# An Antibody Meets a DUF732 Protein

The target is a DUF732 domain-containing protein from Streptomyces, and the sequence here may be just one domain of it. The site spans helical surfaces and the loops beside them. Every structure and outcome below comes from computation, and none has been measured.

Target sequence: MHDDEDGAVDRGRAQCRTIQAFPGDTDRQVAEAERRFTSPGHPEGFGRAKAARIVDAVHTQLCPAF

Starting antibody Fv: VH: QVQLQQPGAELVKPGASVKLSCKASGYTSTNTDIHWVKQRPGRGLEWIGRIWTLFGSAAYNEKFKSKATLTVDKPSSTAYMALSSLTSADSAVYYCARNSQTPGVPLGYWGQGTTLTVSS VL: QAVVTQESALTTSPGETVTLTCRSSTGAVTTSNHANWVQEKPDHLFTGLIGGTSNRMPGVPARFSGSLIGDKAALTITGGQTEDEAIYFCALVYGLLIVFGGGTKLTVL

Co-folded model of the target and the binder:
């Protein structure tokens, strides 16, 4: 679905801004990802471990220079 | 404070591989970005890539993707860059650098560099 | 491919203000390029000074400041000192990679 894909890209860009604003603060980066990446079936998010994997994917694929 | 320790020099033969080390100390967090930079006389500085120590995930400048492999050993706080199929064009000083907690500073703390000489 | 251009050399005197510039071949430098300034002293001693255009690293003297001036990033040294004699590199972030300028050799006479 286009809105889900556009939303995921926008959340990815927002996560990059978090990584850039709080470099080295992994706890904050992961906490923001946990809040930011949700779905109707998981309004509370997917847990900290999966949020950390999301940060890793965003950091490596979208903003690796940071 | 933050220190990145690199060996001063490496001498290797063409065609060989080498693994350069970057040992970190003084971290306030174990999860950081380690970047690698190449310096040749008259050719300036080139960004090779970086590795995020949390999961050991590396990203590369496309120019170096087939030349360099980045890894990390978390227990020893040591990052490595392996360079393969060495030629004289690989002779350079190689730096590791760590991001800062200051926003927008991916290259805040630098090692003193390893001078790699590729010679027959 | 983006080319980042700096003055090759500048000369200043103790107490004087000097500005080093950093130009992008792709257009105006913006905050999205997160301009970084790094100092190199003998022998291969690199120190990060500024990143994110204007954010000074801890311990860097206040005489060093970063900004955007026109279409370029700038490093200004207000009241330069003899110990500021060094090579200064700028680095610009372009999405997935970092590109360095050629470096400015600053001489303090």
């Amino acid at each position: 679905m286009h809105d889900d894909e556009d939303g995921a890209v926008d959340r990815g860009r927002a996560q990059c801004r978090t990584i850039q604003a709080f470099p080295g603060d992994t706890d904050r980066q992961v906490a923001e990802a946990e809040r930011r990446f949700t779905s109707p079936g998981h309004p509370e998010g997917f847990g900290r471990a999966k949020a950390a994997r999301i940060v890793d994917a965003v950091h490596t694929q979208l903003c690796p220079a940071f | 404070q933050v220190q990145l320790q690199q060996p001063g020099a490496e001498l290797v033969k063409p065609g060989a591989s080498v693994k350069l080390s970057c040992k970190a100390s003084g971290y306030t967090s174990t999860n950081t970005d380690i970047h690698w930079v190449k310096q040749r006389p008259g050719r300036g500085l080139e960004w090779i890539g970086r590795i995020w120590t949390l999961f050991g995930s590396a990203a590369y400048n496309e120019k170096f993707k087939s030349k360099a492999t980045l890894t990390v050993d978390k227990p020893s706080s040591t990052a490595y860059m392996a360079l393969s199929s060495l030629t004289s064009a690989d002779s350079a000083v190689y730096y590791c650098a760590r991001n800062s907690q200051t926003p927008g500073v991916p290259l805040g703390y630098w090692g003193q560099g390893t001078t790699l000489t590729v010679s027959s | 491919q983006a080319v980042v251009t700096q003055e090759s050399a500048l000369t200043t005197s103790p107490g004087e203000t000097v500005t080093l510039t950093c130009r992008s071949s792709t257009g105006a430098v913006t905050t999205s390029n997160h301009a970084n300034w790094v100092q190199e002293k003998p022998d291969h001693l690199f120190t990060g000074l500024i990143g994110g255009t204007s954010n000074r690293m801890p311990g860097v003297p206040a005489r060093f400041s970063g900004s955007l001036i026109g279409d370029k990033a700038a490093l200004t040294i207000t009241g330069g000192q003899t110990e500021d004699e060094a090579i200064y590199f700028c680095a610009l972030v372009y999405g997935l990679l970092i590109v360095f300028g050629g470096g400015t050799k600053l001489t303090v006479l």

HC and LC mark residues of the antibody's heavy and light chains, and residues without a chain label belong to the target. Numbering runs sequentially along each chain shown.

In the starting model, CDR-H2 lies against the target helix carrying Ala52, Asp56 and His59, while the light chain meets the tail of Pro64, Ala65 and Phe66. Each trial is compared with the parent, the best design so far.

## The target's tail and the helix before it

Problem: Trial 1 swaps LC isoleucine 98 to valine, in CDR-L3. What does a difference of one carbon do?

Solution: Predicted affinity decreases sharply. LC Ile98 rests against Ala65, and with valine the antibody can no longer be placed reliably on the target. Alanine protrudes very little, so its partner may need the longer reach of isoleucine. The parent stays.

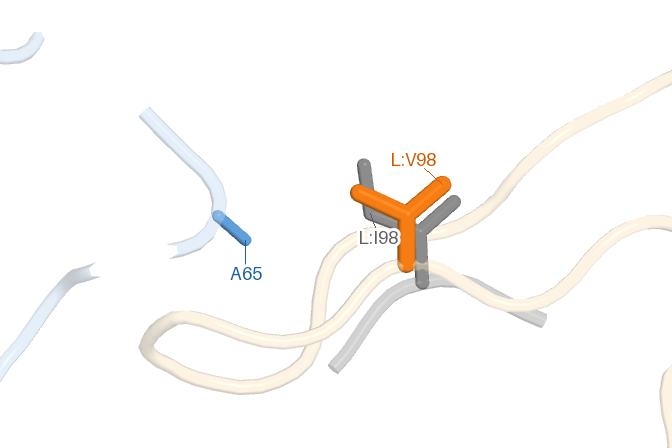
LC isoleucine 98 (gray) to valine (orange) is overlaid on the parent's pose, with target Ala65 in blue. Only one of the repeated predictions is pictured each time, with dashes for its possible hydrogen bonds; some don't hold up in repeat predictions, and the text doesn't count them.

Problem: Trial 2 changes HC phenylalanine 55 to serine, in CDR-H2. How does a small polar side chain compare with a ring?

Solution: The variant is a far poorer predicted binder and is dropped. HC Phe55 lies across Ala52, Arg53 and Asp56, whereas the serine variant yields no trustworthy complex. Even charged residues have nonpolar stems that a ring can cover, and serine is probably too small and polar for that job.

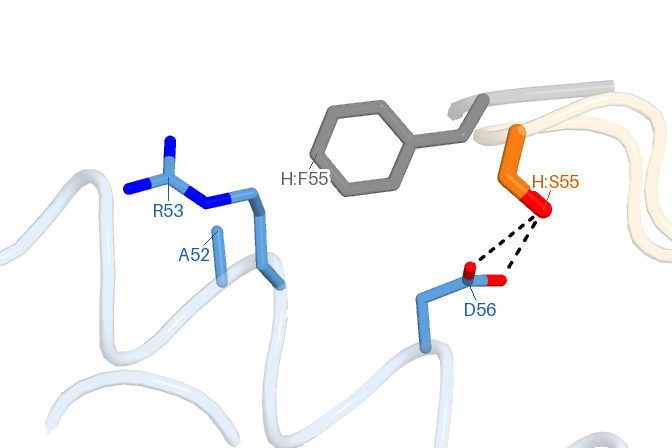
HC phenylalanine 55 to serine appears with target Ala52, Arg53 and Asp56.

Problem: Trial 3 pairs HC tryptophan 52 to phenylalanine, in CDR-H2, with LC valine 93 to isoleucine, in CDR-L3. What follows when one side chain shrinks and another grows?

Solution: The pair scores far below the parent, and neither swap is kept. HC Trp52 covers Val55, Asp56 and His59, and LC Val93 touches Phe66. The variant's placement is uncertain. A smaller ring might leave a gap, or isoleucine might crowd the tail, but this trial cannot separate the two.

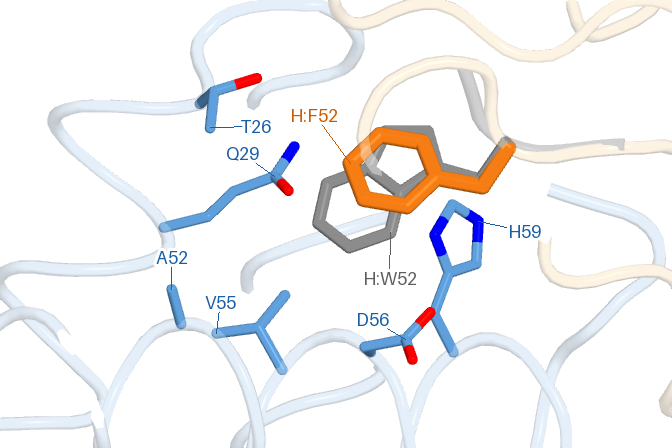
HC tryptophan 52 to phenylalanine is overlaid on the parent's pose, near target Val55, Asp56 and His59.

Problem: Trial 4 makes two CDR-H2 swaps, HC arginine 50 to valine and HC serine 57 to arginine. What comes of moving the positive charge?

Solution: The move is computed to be strongly unfavorable, so the parent stands. HC Arg50 lies against His59 and Pro64 and hydrogen-bonds to their backbones and to Thr60, while HC Ser57 hydrogen-bonds to Asp56. No dependable arrangement emerges for the variant. Valine's side chain cannot form hydrogen bonds, and arginine may be too long for serine's place despite the nearby acid. Either swap could be responsible.

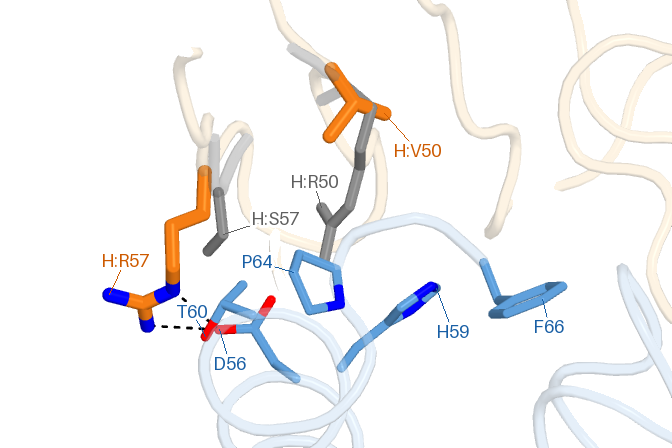
HC arginine 50 to valine and HC serine 57 to arginine are drawn with target Asp56, His59, Thr60 and Pro64.

## CDR-L3 and the base of CDR-H3

Problem: Trial 5 turns LC tyrosine 94 to leucine. Does this CDR-L3 position prefer an aromatic or an aliphatic side chain?

Solution: Predicted affinity increases with leucine, and this design becomes the parent. Neither residue keeps steady contact with the target, but LC His34 gains a hydrogen bond to Gln20. The effect appears indirect, perhaps through the way the light-chain loops settle together.

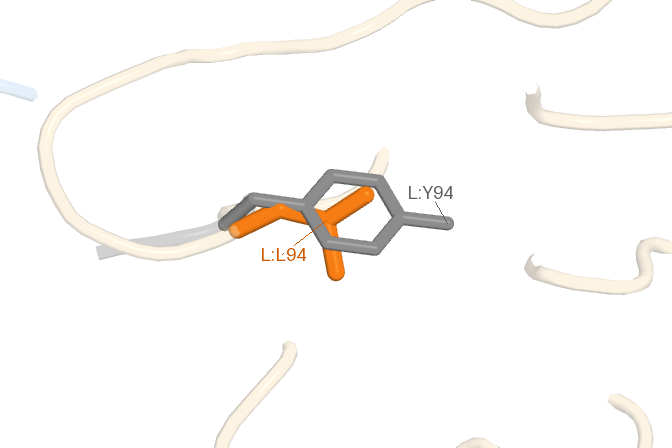
LC tyrosine 94 to leucine is shown with no target residue close enough to draw.

Problem: Trial 6 combines HC serine 100 to arginine, in CDR-H3, with LC valine 93 to threonine. How do an added charge and a new hydroxyl fare?

Solution: Together they make a much poorer predicted binder and are discarded. In the parent, HC Ser100 only grazes Pro23, and LC Val93 sits against Ala65 and Phe66. The variant has no reliable placement. Arginine may be too bulky, or threonine too polar for those nonpolar neighbors, but neither swap is tested alone.

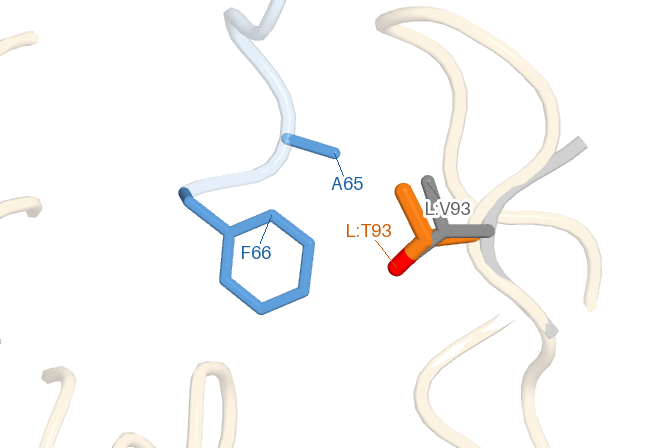
LC valine 93 to threonine is overlaid on the parent's pose, beside target Ala65 and Phe66.

Problem: Trial 7 takes HC asparagine 99 to serine, at the base of CDR-H3. What does a shorter polar side chain do here?

Solution: It scores above the parent and is carried forward. HC Asn99 merely brushes Pro23 and Gly24, whereas serine settles against Pro23. Thr26 gains a backbone hydrogen bond from HC Asn31, along with packing and a hydrogen bond from HC Trp52, although LC Leu96 loses touch with Leu62. The smaller residue plausibly lets this stretch of the target come closer.

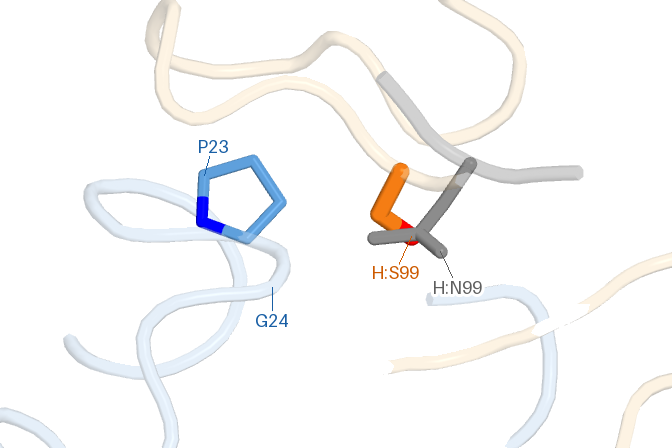
HC asparagine 99 to serine is seen beside target Pro23 and Gly24.

## Around His59, Pro64 and Thr26

Problem: Trial 8 swaps HC aspartate 33 to histidine, in CDR-H1. What happens when a ring replaces a short acid?

Solution: Predicted affinity decreases greatly, and aspartate stays. Histidine keeps aspartate's hydrogen bond to His59, leans on that residue and bonds to the Pro23 backbone. However, HC Asn31 stops packing against Thr26, and HC Trp52, while gaining Ala52, loses its Thr26 bond and His59 packing. The ring seems to make its own contacts at its neighbors' expense, and the lost negative charge may also matter.

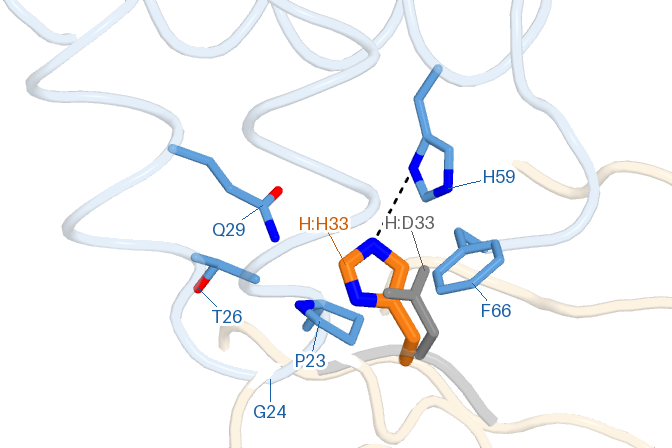
HC aspartate 33 to histidine is drawn with target Pro23, Thr26 and His59.

Problem: Trial 9 changes LC leucine 96 to phenylalanine. What is the effect of a broader hydrophobic face in CDR-L3?

Solution: Predicted affinity is essentially unchanged, and the parent is retained. Both side chains rest on Pro64, which apparently accepts either shape. A new contact between HC Gln101 and Gly24 brings no evident advantage.

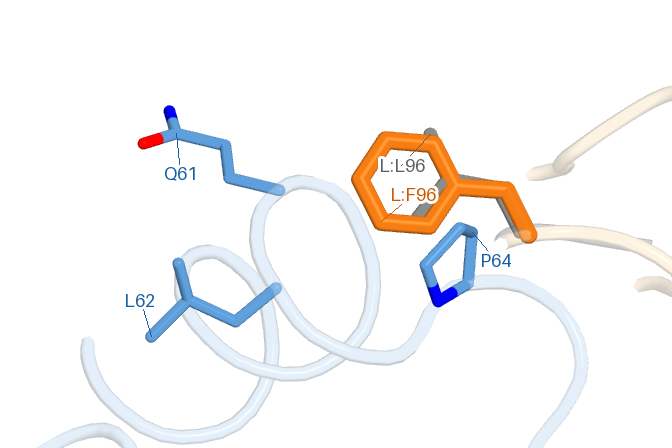
LC leucine 96 to phenylalanine appears with target Gln61, Leu62 and Pro64.

Problem: Trial 10 turns HC threonine 32 to leucine. How does CDR-H1 respond to a larger, nonpolar residue?

Solution: The swap is computed to be unfavorable and is left behind. Threonine skims Gly24 and Thr26, while leucine skims only Thr26, and the hydrogen bond from HC Trp52 to Thr26 disappears. The extra bulk may nudge Thr26 out of position without adding useful packing.

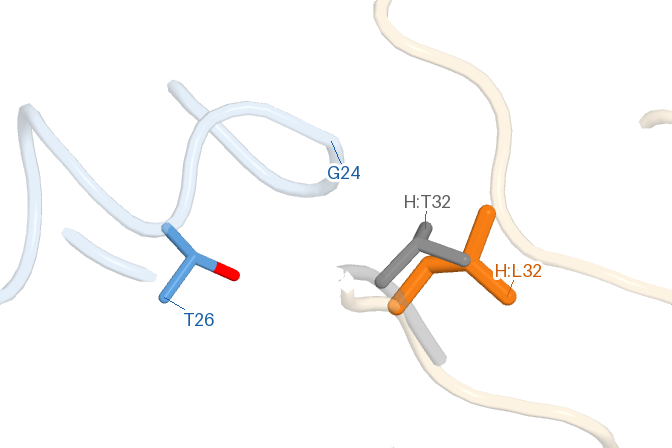
HC threonine 32 to leucine is shown near target Gly24 and Thr26.

Problem: Trial 11 joins HC tryptophan 52 to phenylalanine with HC glutamine 101 to glycine, in CDR-H3. Where do two smaller residues leave the design?

Solution: It scores below the parent, which remains in place. Phenylalanine still touches Thr26 and Asp56 but gives up Val55, His59 and the Thr26 hydrogen bond. Glycine trades glutamine's contact with Asp25 for a main-chain hydrogen bond with Pro23, and HC Arg50 gains a bond to Thr60. The losses around the ring may outweigh these gains, though the pair leaves each swap's share unknown.

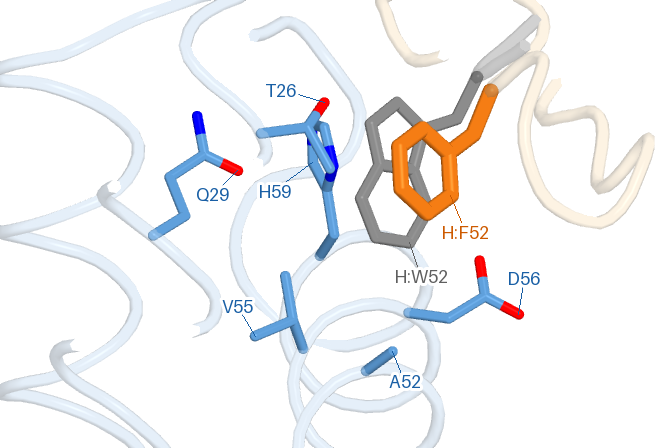
HC tryptophan 52 to phenylalanine is drawn among target Thr26, Val55, Asp56 and His59.

## The heavy chain and the stretch from Gln20 to Thr26

Problem: Trial 12 swaps HC serine 100 to alanine, in CDR-H3, and LC glycine 95 to alanine, in CDR-L3. What follows from removing a hydroxyl and adding a methyl?

Solution: The result is a better predicted binder, and both swaps enter the parent. Where HC Ser100 lightly touches Pro23 and Gly24, HC Ala100 forms a backbone-to-backbone hydrogen bond with Gly24. LC position 95 has no lasting target contact before or after. Alanine may favor a useful conformation in either loop, so the credit belongs to the pair.

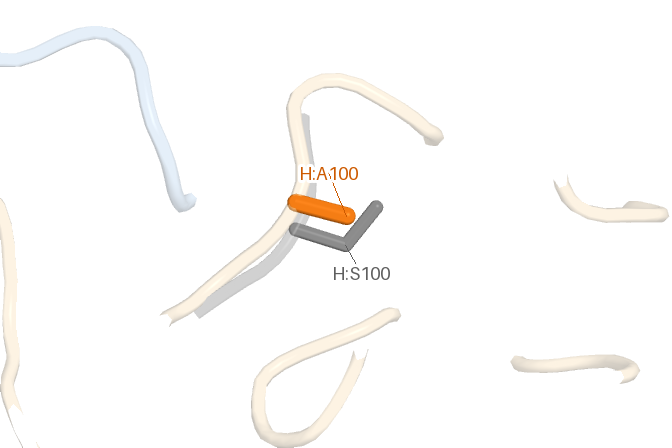
HC serine 100 to alanine is shown without target residues, none being within drawing range.

Problem: Trial 13 returns HC serine 99 to asparagine. How does the original residue behave beside its new neighbor?

Solution: Predicted affinity decreases steeply, so serine stays. Its packing against Pro23 gives way to glancing contact with Pro23 and Gly24. Packing is also lost between HC Asn31 and Thr26, HC Asp33 and His59, and framework HC Trp47 and Ala65, although LC Val93 picks up Ala65. Together with trial 7, this suggests that size here affects how the whole antibody sits.

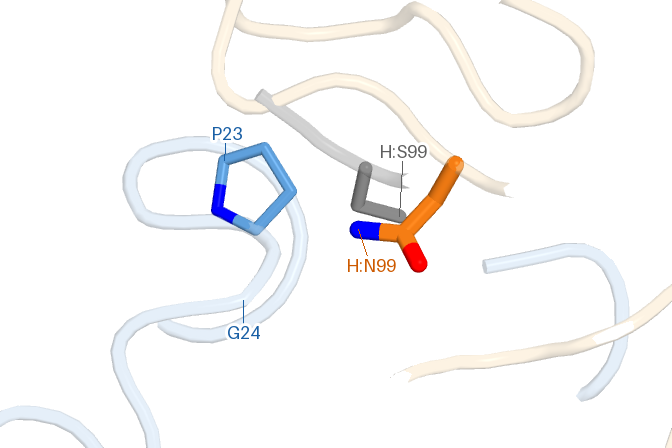
HC serine 99 to asparagine appears beside target Pro23 and Gly24.

Problem: Trial 14 changes HC glycine 104 to proline. What does stiffening CDR-H3 do?

Solution: The swap is computed to be highly unfavorable and is not adopted. Glycine shares a main-chain hydrogen bond with Gln20. Proline contacts Ala21 and Pro23 instead, while HC Ala100 loses its bond with Gly24 and HC Pro103 comes off Ala21. Proline lacks a backbone NH and restricts backbone angles, which probably disrupts the pairing of this loop with the target.

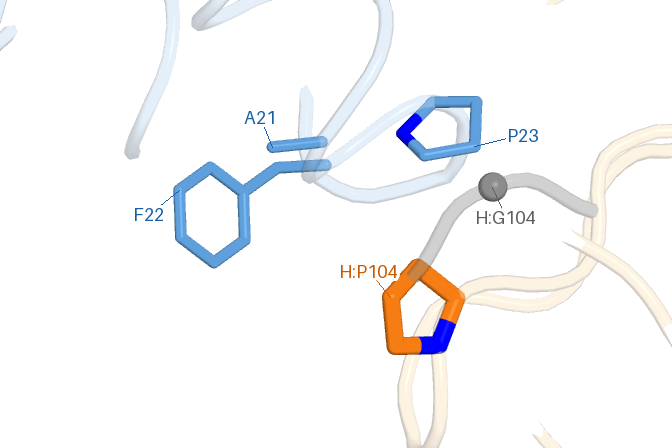
HC glycine 104 to proline is shown with the parent overlaid on the variant's pose, near target Ala21, Phe22 and Pro23.

Problem: Trial 15 swaps HC tryptophan 52 to phenylalanine alone. What does this change do in isolation?

Solution: It gives a poorer predicted binder, and tryptophan is kept. Phenylalanine still meets Thr26, Val55 and Asp56, but the Thr26 hydrogen bond vanishes, and both this position and HC Asp33 stop packing against His59. Tryptophan's ring NH and wider surface both appear useful, consistent with trial 11.

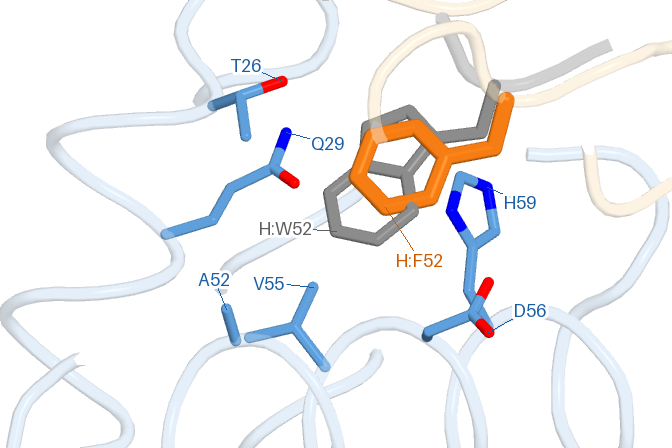
HC tryptophan 52 to phenylalanine is seen with target Thr26, Val55, Asp56 and His59.

## The whole interface

The best design comes from trial 12 and is a far better predicted binder than the start, with a confidently modelled interface. It carries LC tyrosine 94 to leucine, LC glycine 95 to alanine, HC asparagine 99 to serine and HC serine 100 to alanine.

Final sequence: VH: QVQLQQPGAELVKPGASVKLSCKASGYTSTNTDIHWVKQRPGRGLEWIGRIWTLFGSAAYNEKFKSKATLTVDKPSSTAYMALSSLTSADSAVYYCARSAQTPGVPLGYWGQGTTLTVSS VL: QAVVTQESALTTSPGETVTLTCRSSTGAVTTSNHANWVQEKPDHLFTGLIGGTSNRMPGVPARFSGSLIGDKAALTITGGQTEDEAIYFCALVLALLIVFGGGTKLTVL

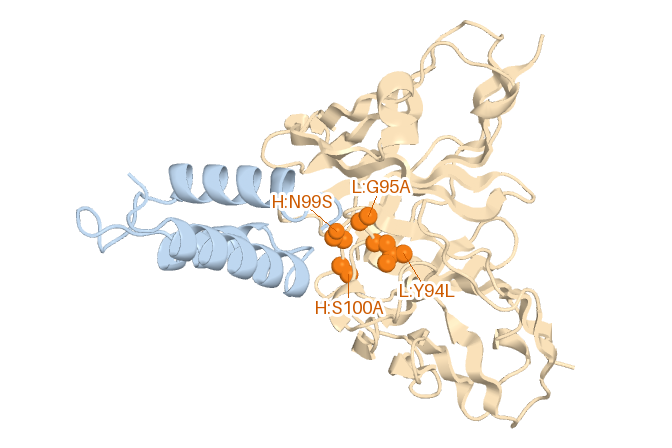
The final complex shows the target in pale blue and the antibody in pale orange, with side chains that differ from the start as orange spheres.

What, then, does this target want? Along the helix, the predictions favor broad aromatics at HC Trp52 and HC Phe55, with hydrogen-bonding partners around them: HC Asp33 for His59, HC Ser57 for Asp56 and HC Arg50 for the target backbone, the latter two tested only together. At the tail, they favor hydrophobic residues, with LC Ile98 on Ala65, LC Val93 on Phe66, and leucine or phenylalanine at LC position 96 on Pro64.

From Gln20 to Gly24, they favor small CDR-H3 residues, with HC Ser99 against Pro23 and HC Ala100 and HC Gly104 pairing backbone to backbone with the target. They weigh against trimming the aromatics or LC Ile98, enlarging HC positions 32, 33 or 99, and putting proline at HC position 104. A new contact is worth judging alongside whatever its neighbors give up.